# Side-chain changes in a minibinder against a DUF3783 protein

## Sequences and site

Target, a DUF3783 domain-containing protein from Clostridiaceae: MSRRSIIVFGFNDVEKSKLKAIANKYRSETIIIENNMMNLKMEEIVHGLKLNKSMIEGKKENLINEKVILFNDFKEEDLNKIIGDIRVCKDLNCILAVVTPTSINWTFEYLVYHLIEEREWFKNNNQ

Starting minibinder, 73 residues: QKRKKEARPPVNSIELLDALIEAGEEGMEAFFEMFEALAEEIEDEEEREERRRAIEDFRELAEKMYKERKKRQ

A model of the two together, with the target as the first chain:
């Protein structure tokens, strides 16, 4: 069963504490992604499955140097509000995105590489 | 002369969502028409269908968020 959550990667301990506090306002879990979790499927992450096993078998090839927050199972009103709360905190500047019925089937790293490509697309097409 | 063949239109990004909503109904439709046309250029059937689904998911989100923001005006 999927539960409301934010999935966060690339933040330090102070930033993680801020994100947990913000997420709690919306009855949302905070799921922290470490470098050895990059190949987990988003569905495994949001359901909290196999985290210990993946940590053991993960290959540490960290090519992603980005801060990322992914939103899962937020209603539109709350999504607007939590984005606003995050954006007030300038040290939390990052890639923001939602988990969708399509991206739930992707690995975390695959989704993040798509988001980086999408940002590059914006840069090239919004001059 | 550079070829633009690797980057894909965003279909998950909040940054794009903000831009679409600011563009209004006509602007949103124009963006989604472009996204759909780019998806049809994908030769791999499985990848093309996945991109179509991603675009539809994002369109639904954009429409719901647009309605939500109009309530606050």
């Amino acid at each position: 069963m999927s539960r409301r959550s934010i999935i966060v990667f690339g933040f330090n301990d102070v930033e993680k504490s801020k994100l947990k506090a913000i997420a709690n306002k919306y009855r949302s879990e905070t799921i922290i992604i470490e470098n050895n979790m990059m190949n987990l499927k988003m569905e495994e992450i949001v359901h909290g499955l196999k985290l210990n096993k993946s940590m053991i078998e993960g290959k540490k090839e960290n090519l992603i140097n980005e801060k990322v927050i992914l939103f899962n199972d937020f209603k539109e009103e709350d999504l607007n509000k939590i984005i606003g709360d995050i954006r007030v905190c300038k040290d939390l500047n990052c890639i923001l995105a939602v988990v969708t019925p399509t991206s739930i089937n992707w690995t975390f790293e695959y989704l993040v590489y798509h988001l980086i490509e999408e940002r590059e697309w914006f840069k090239n097409n919004n001059q | 002369q550079k070829r633009k063949k690797e980057a894909r239109p965003p279909v998950n990004s909040i940054e794009l969502l903000d831009a679409l909503i600011e563009a209004g109904e006509e602007g949103m439709e124009a963006f989604f028409e472009m996204f759909e046309a780019l998806a049809e250029e994908i030769e791999d059937e499985e990848e093309r269908e996945e991109r179509r689904r991603a675009i539809e998911d994002f369109r639904e989100l954009a429409e719901k968020m647009y309605k939500e923001r109009k309530k606050r005006q």

The binder's N-terminal loop crosses target H114, E118 and W121, and binder N12 and I14 pair backbone to backbone with a target strand at V98 and L96. Binder helix 1 meets target I83, R87 and F122, while helix 2 rests on target W121. Helix 3 runs from a target loop (T100 to W106) to a target helix (E76 to N80).

All structures and binding effects described here are computed rather than measured. Each variant changes the binder and is compared with the parent sequence, the best design up to that point.

## Flanking charges and the N-terminal loop

The predicted effect of D to N at position 18 is unfavorable for binding. In helix 1, D18 forms a salt bridge with target R87, whereas asparagine only grazes that arginine. The two side chains are similar in size, so the missing negative charge is the likely cause.

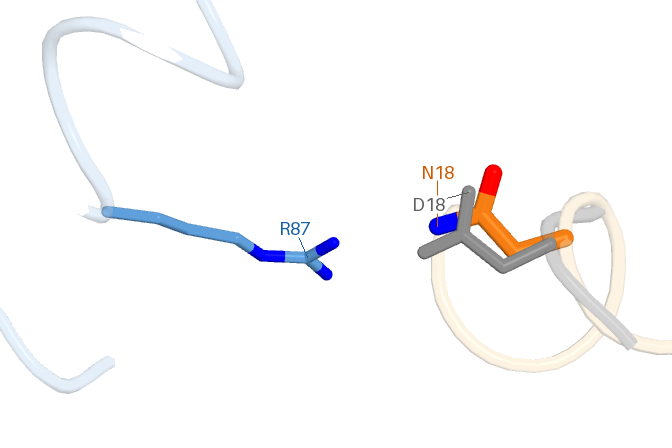
D to N at position 18 beside target R87, with the old side chain gray, the new one orange and target residues blue. The close-ups each come from a single predicted structure, whose polar contacts are dashed; the text follows the consensus of the predictions, so the two can differ.

Swapping in D to S at position 57 and E to R at position 68 gives a much weaker predicted binder. In helix 3 of the parent, D57 lies against target T100 and P101 and hydrogen bonds to the backbone and side chain of T102. Binder E68 touches target E76 and the like-charged E77. The variant cannot be placed reliably on the target, so its contacts are unknown and neither change can be singled out.

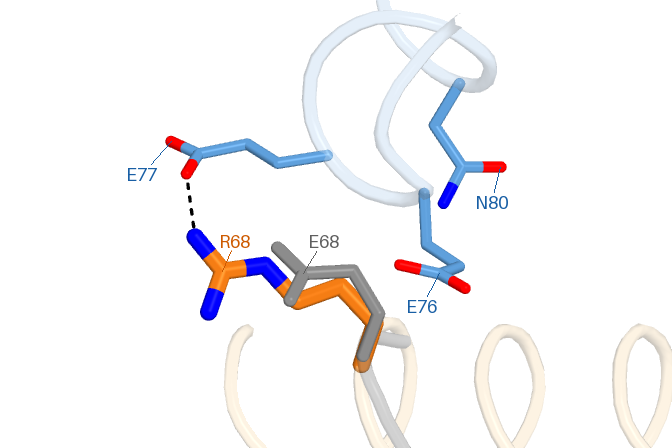
E to R at position 68, with target E76, E77 and N80.

When it comes to V to G at position 11, predicted binding gets better. This loop position keeps its backbone hydrogen bond to target E118. Nearby, binder N12 gains hydrogen bonds to target S103 and the V98 backbone, and binder R8 settles against target E117. Glycine may allow a backbone shape that the branched valine resists. This variant becomes the parent sequence.

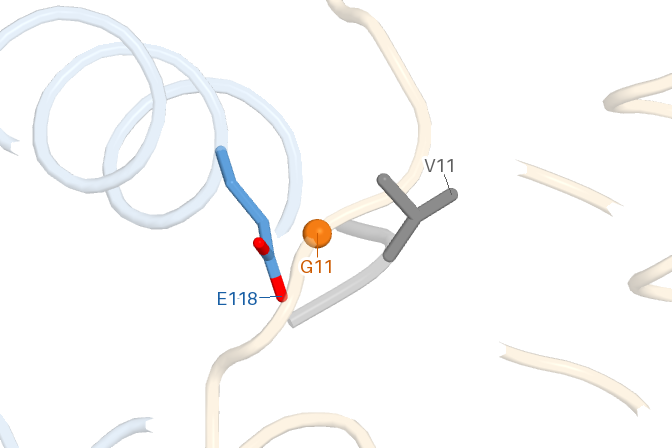
V to G at position 11, with target E118.

With R to Q at position 8 and S to F at position 13, the binder is expected to bind less tightly. Q8 touches target E117 just as arginine does. F13 contacts target I95, E118 and R119 and bonds to E118 through its backbone, but lacks serine's side-chain hydrogen bond to that glutamate. Binder L16 also leaves target E118. The added bulk may not repay the lost polar contact, though the two changes are not separated.

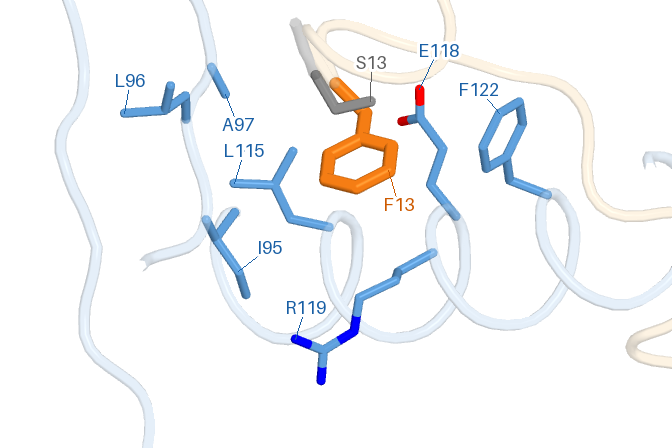
S to F at position 13, with target residues including I95, E118 and R119.

## The target strand and the adjoining binder loop

For I to T at position 14 with K to H at position 64, modelled binding deteriorates sharply versus the parent sequence. In helix 1, I14 sits against target I83 and L96 and pairs with the L96 backbone, while K64 in helix 3 touches target E76. No dependable bound structure emerges. A smaller, more polar threonine plausibly suits the nonpolar patch poorly, but histidine may contribute too.

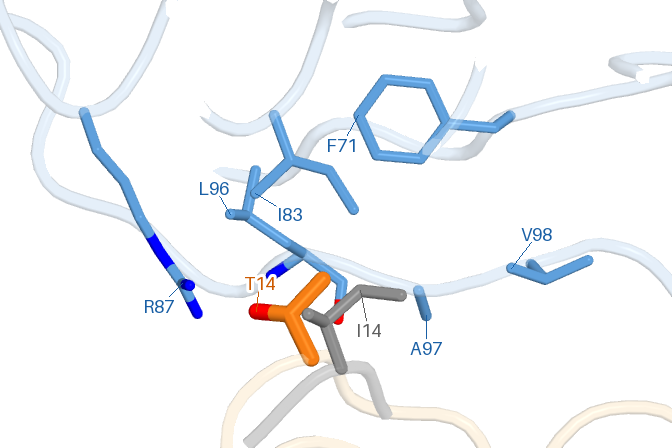
I to T at position 14, laid onto the earlier design's pose, near target F71, I83 and L96.

Together, I to D at position 14 and R to Q at position 72 are predicted to be strongly unfavorable. The position of the binder on the target is again uncertain. R72, at the end of helix 3, only brushes target E77 and K81 in the parent. Placing a carboxylate against target I83 and L96 thus seems the likelier cost, although it is not tested alone.

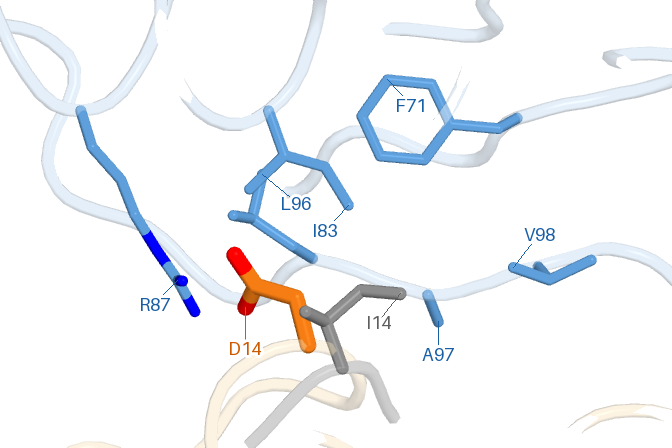
I to D at position 14, laid onto the earlier design's pose, near target F71, I83 and L96.

Swapping in N to F at position 12 leaves a binder predicted to bind much like the parent sequence, which is retained. F12 keeps the backbone hydrogen bond to target E118 but gives up asparagine's bonds to target V98 and S103. Binder R8 also leaves target E117, and binder E15 and A19 leave target F122. The contacts do not explain why these losses are tolerated.

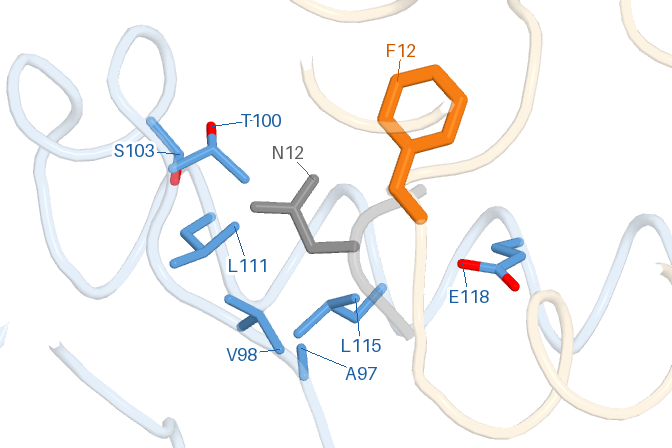
N to F at position 12, with target residues including V98, S103 and E118.

As for G to K at position 11 with N to L at position 12, predicted binding gets much worse. K11 touches target E118 without glycine's backbone hydrogen bond. L12 keeps its own backbone bond to E118 but loses those to target V98 and S103, and binder R69 loses its bond to target N80. Since phenylalanine is tolerated at position 12, suspicion falls on replacing the glycine, but leucine cannot be cleared.

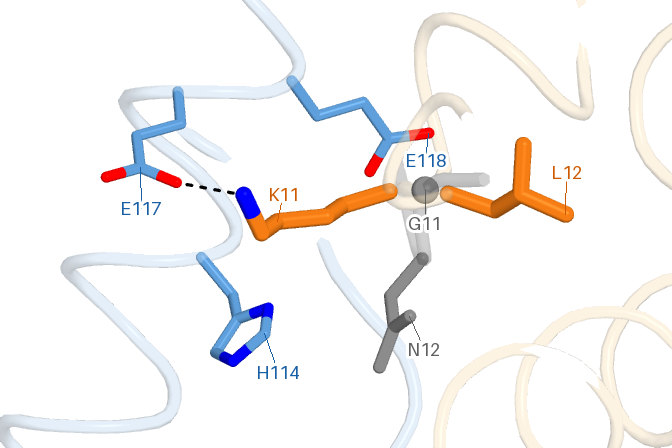
G to K at position 11 and N to L at position 12, with the old binder laid onto the new pose near target H114, E117 and E118.

With R to Y at position 8, the binder is expected to bind about as tightly, and the parent sequence stands. Arginine's contact with target E117 gives way to a glancing touch on target W121. Binder P9 gains packing against W121, while binder N12 loses its side-chain bond to the target V98 backbone. Position 8 appears to contribute little, or these shifts offset each other.

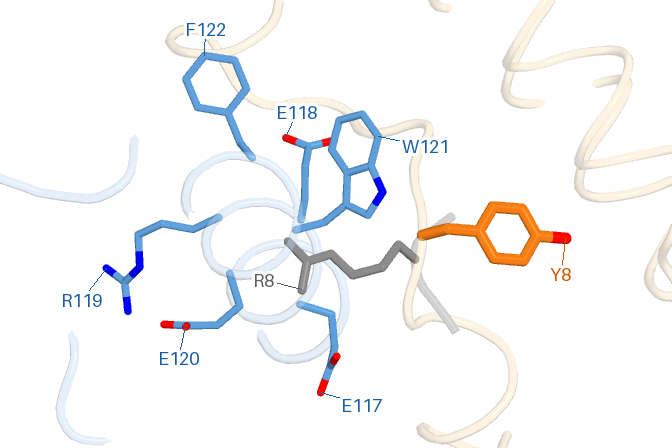
R to Y at position 8, with target E117 through F122.

## Helix 3 along the target loop and acidic patch

For L to F at position 61 with E to R at position 68, computed binding deteriorates versus the parent sequence. F61 keeps leucine's contact with target V98 and also reaches L79. R68 stays against target E76 and E77, replacing a like-charge pairing with a salt bridge to E77. Both look helpful, so the contacts do not account for the outcome.

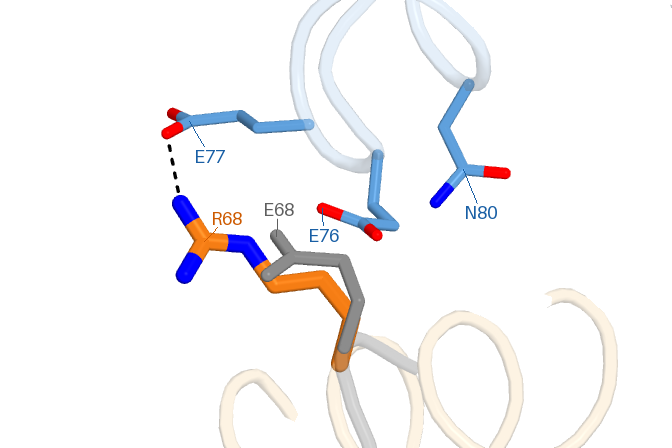
E to R at position 68, with target E76, E77 and N80.

The predicted effect of M to P at position 65 is strongly unfavorable. Methionine lies against target E76 and L79, and the variant has no trustworthy bound arrangement. Proline lacks both methionine's reach and the backbone NH that a helix needs, so it probably distorts helix 3 as well as removing packing.

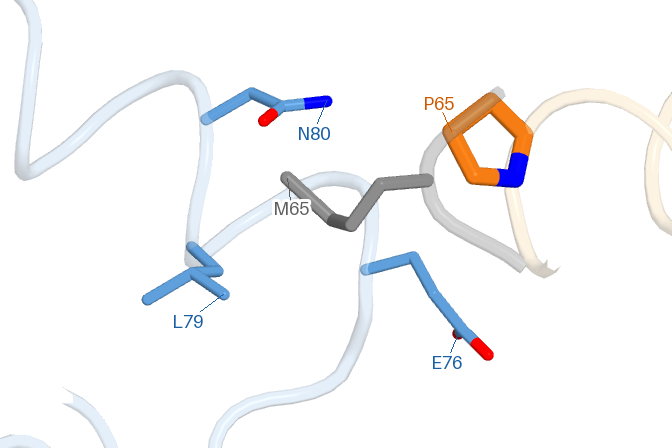
M to P at position 65, with target E76, L79 and N80.

Swapping in D to P at position 57 yields a much weaker predicted binder. Proline touches target P101 but loses the T100 contact and the hydrogen bonds to T102. Binder E50 also separates from target W106, and binder R8 from target E117. Lost polar anchoring and a disturbed helix may compound each other.

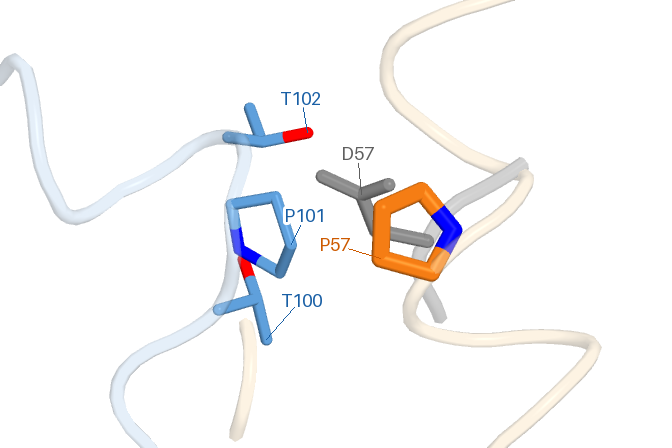
D to P at position 57, with target T100, P101 and T102.

When it comes to D to Y at position 57, predicted binding gets worse. Tyrosine still covers target T100 and P101 but makes no hydrogen bond to T102. Binder E50 loses packing against target W106, and binder N12 its side-chain bond to the target V98 backbone. Surface contact apparently cannot replace a short carboxylate that accepts hydrogen bonds from the target loop.

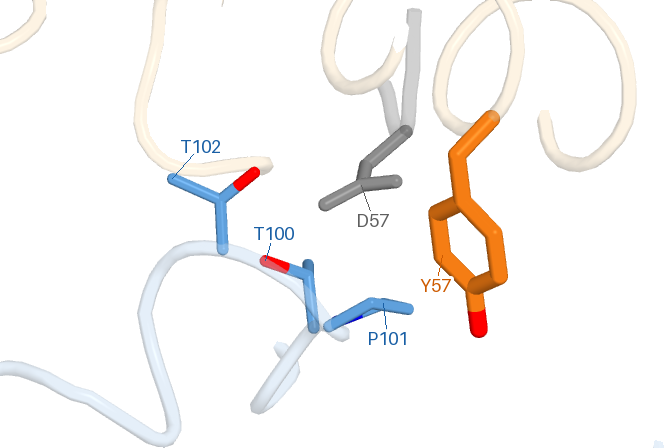
D to Y at position 57, with target T100, P101 and T102.

With D to L at position 57 and M to E at position 65, the binder is expected to bind far less tightly. No reliable complex is obtained. Leucine's side chain cannot hydrogen bond to target T102, and glutamate would put a negative charge beside target E76 and the nonpolar L79. Either mismatch, or both, could be responsible.

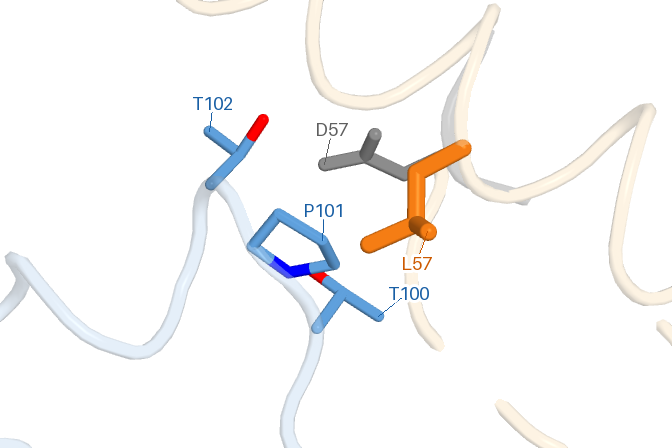
D to L at position 57, laid onto the earlier design's pose, with target T100, P101 and T102.

For A to N at position 54 with E to F at position 68, predicted binding improves over the parent sequence. A54 simply touches target T102, whereas N54 adds a side-chain hydrogen bond to target T100, a backbone bond to T102 and packing against W106. F68 stays on target E76 and E77 without charge repulsion and extends to N80. Binder N12 gains contact with target L111 and H114, including a hydrogen bond to the histidine, although binder R8, L16 and M65 leave target E117, F122 and L79, respectively. Either change could supply the gain, and both enter the parent sequence.

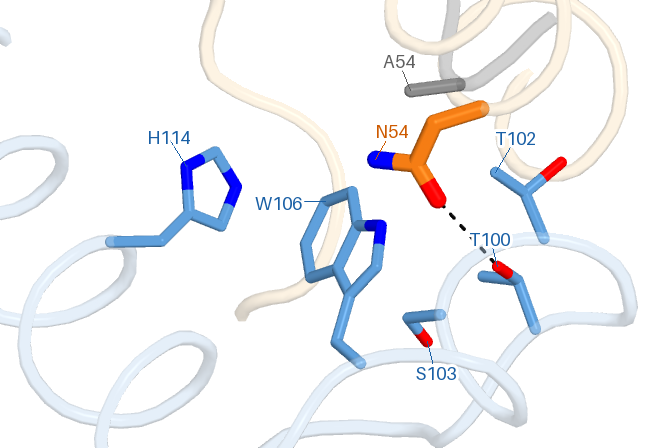
A to N at position 54, with target residues including T100, T102 and W106.

## Polar contacts across the interface

The computed effect of S to T at position 13 is unfavorable for binding. Threonine preserves serine's packing and its backbone and side-chain hydrogen bonds with target E118. However, binder N12 loses its bond to target S103 and its contact with L111, and binder I14 leaves target A97. The extra methyl group may nudge a closely fitted loop out of place.

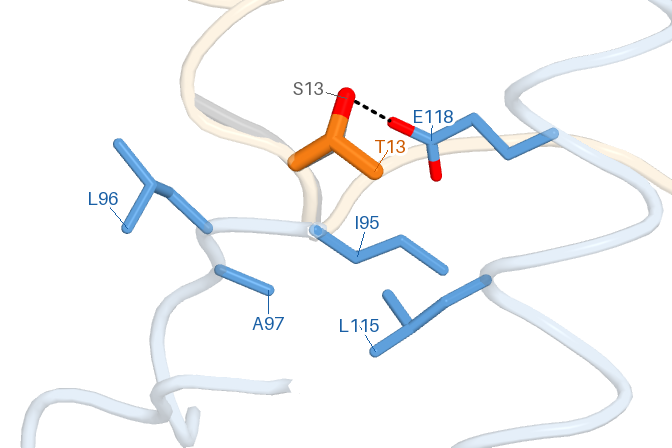
S to T at position 13, with target residues including A97, L115 and E118.

Swapping in L to F at position 38 and N to D at position 54 produces a weaker predicted binder. In helix 2, F38 rests on target W121 as leucine does. D54 retains the contacts with target T102 and W106 but loses the hydrogen bond to T100, perhaps because aspartate lacks asparagine's donor group. Binder P10 leaves target W121 and binder N12 leaves target H114, while binder L16 regains target F122. The share of each change is unresolved.

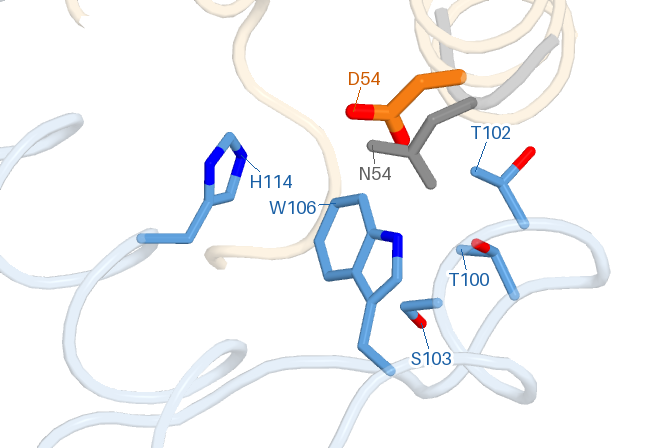
N to D at position 54, with target residues including T100, T102 and W106.

As for K to S at position 4 with K to R at position 64, predicted binding stays about where it was. Loop position 4 has no persistent target contact with either residue. R64 adds a salt bridge to the existing contact with target E76, and binder L16 gains target F122. Competition from water may limit the value of that salt bridge. Neither change is carried forward.

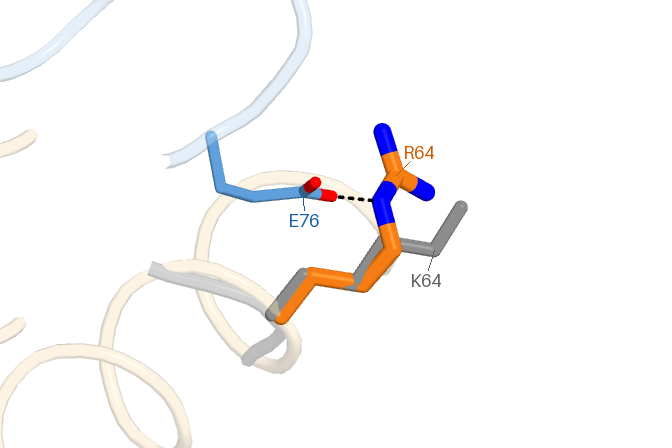
K to R at position 64, with target E76.

## The whole interface

The best design carries V to G at position 11, A to N at position 54 and E to F at position 68. It is predicted to bind better than the starting design, and its interface is modelled with confidence.

Final sequence: QKRKKEARPPGNSIELLDALIEAGEEGMEAFFEMFEALAEEIEDEEEREERRRNIEDFRELAEKMYKFRKKRQ

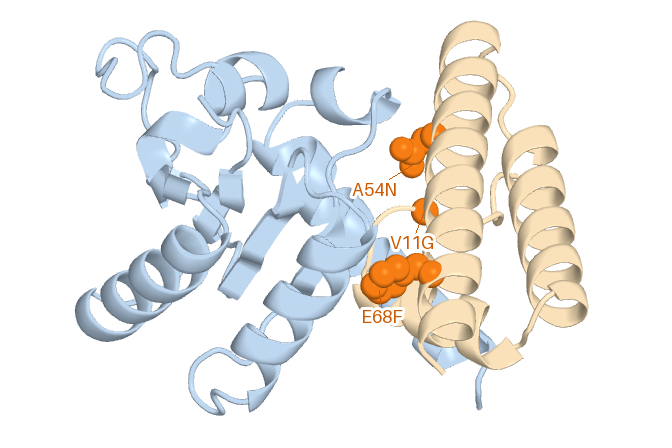
The whole final complex, with the target pale blue, the binder pale orange and side chains that differ from the start as orange spheres.

The predictions favor a compact binder loop along the target strand and E118, with glycine at position 11 and serine at 13. In helix 1 they favor a nonpolar I14 against target F71, I83, L96 and A97, and an acidic D18 facing target R87. Nonpolar binder residues F31, M34, F35 and L38 cover target W121, though their individual importance is untested.

Along helix 3, the predictions favor short hydrogen-bonding side chains at the target's T100 to T102 loop, most clearly D57, and nonpolar packing from M65. Binder N54 and an uncharged, aromatic F68 are supported as a pair. Positions 8 and 12 each tolerate an aromatic residue, and variants adding salt bridges to target E76 or E77 bring no predicted gain. The predictions argue against proline in helix 3, larger side chains at positions 11 and 13, loss of the aspartate at 18 or 57 and, on evidence from paired changes, polar residues at 14.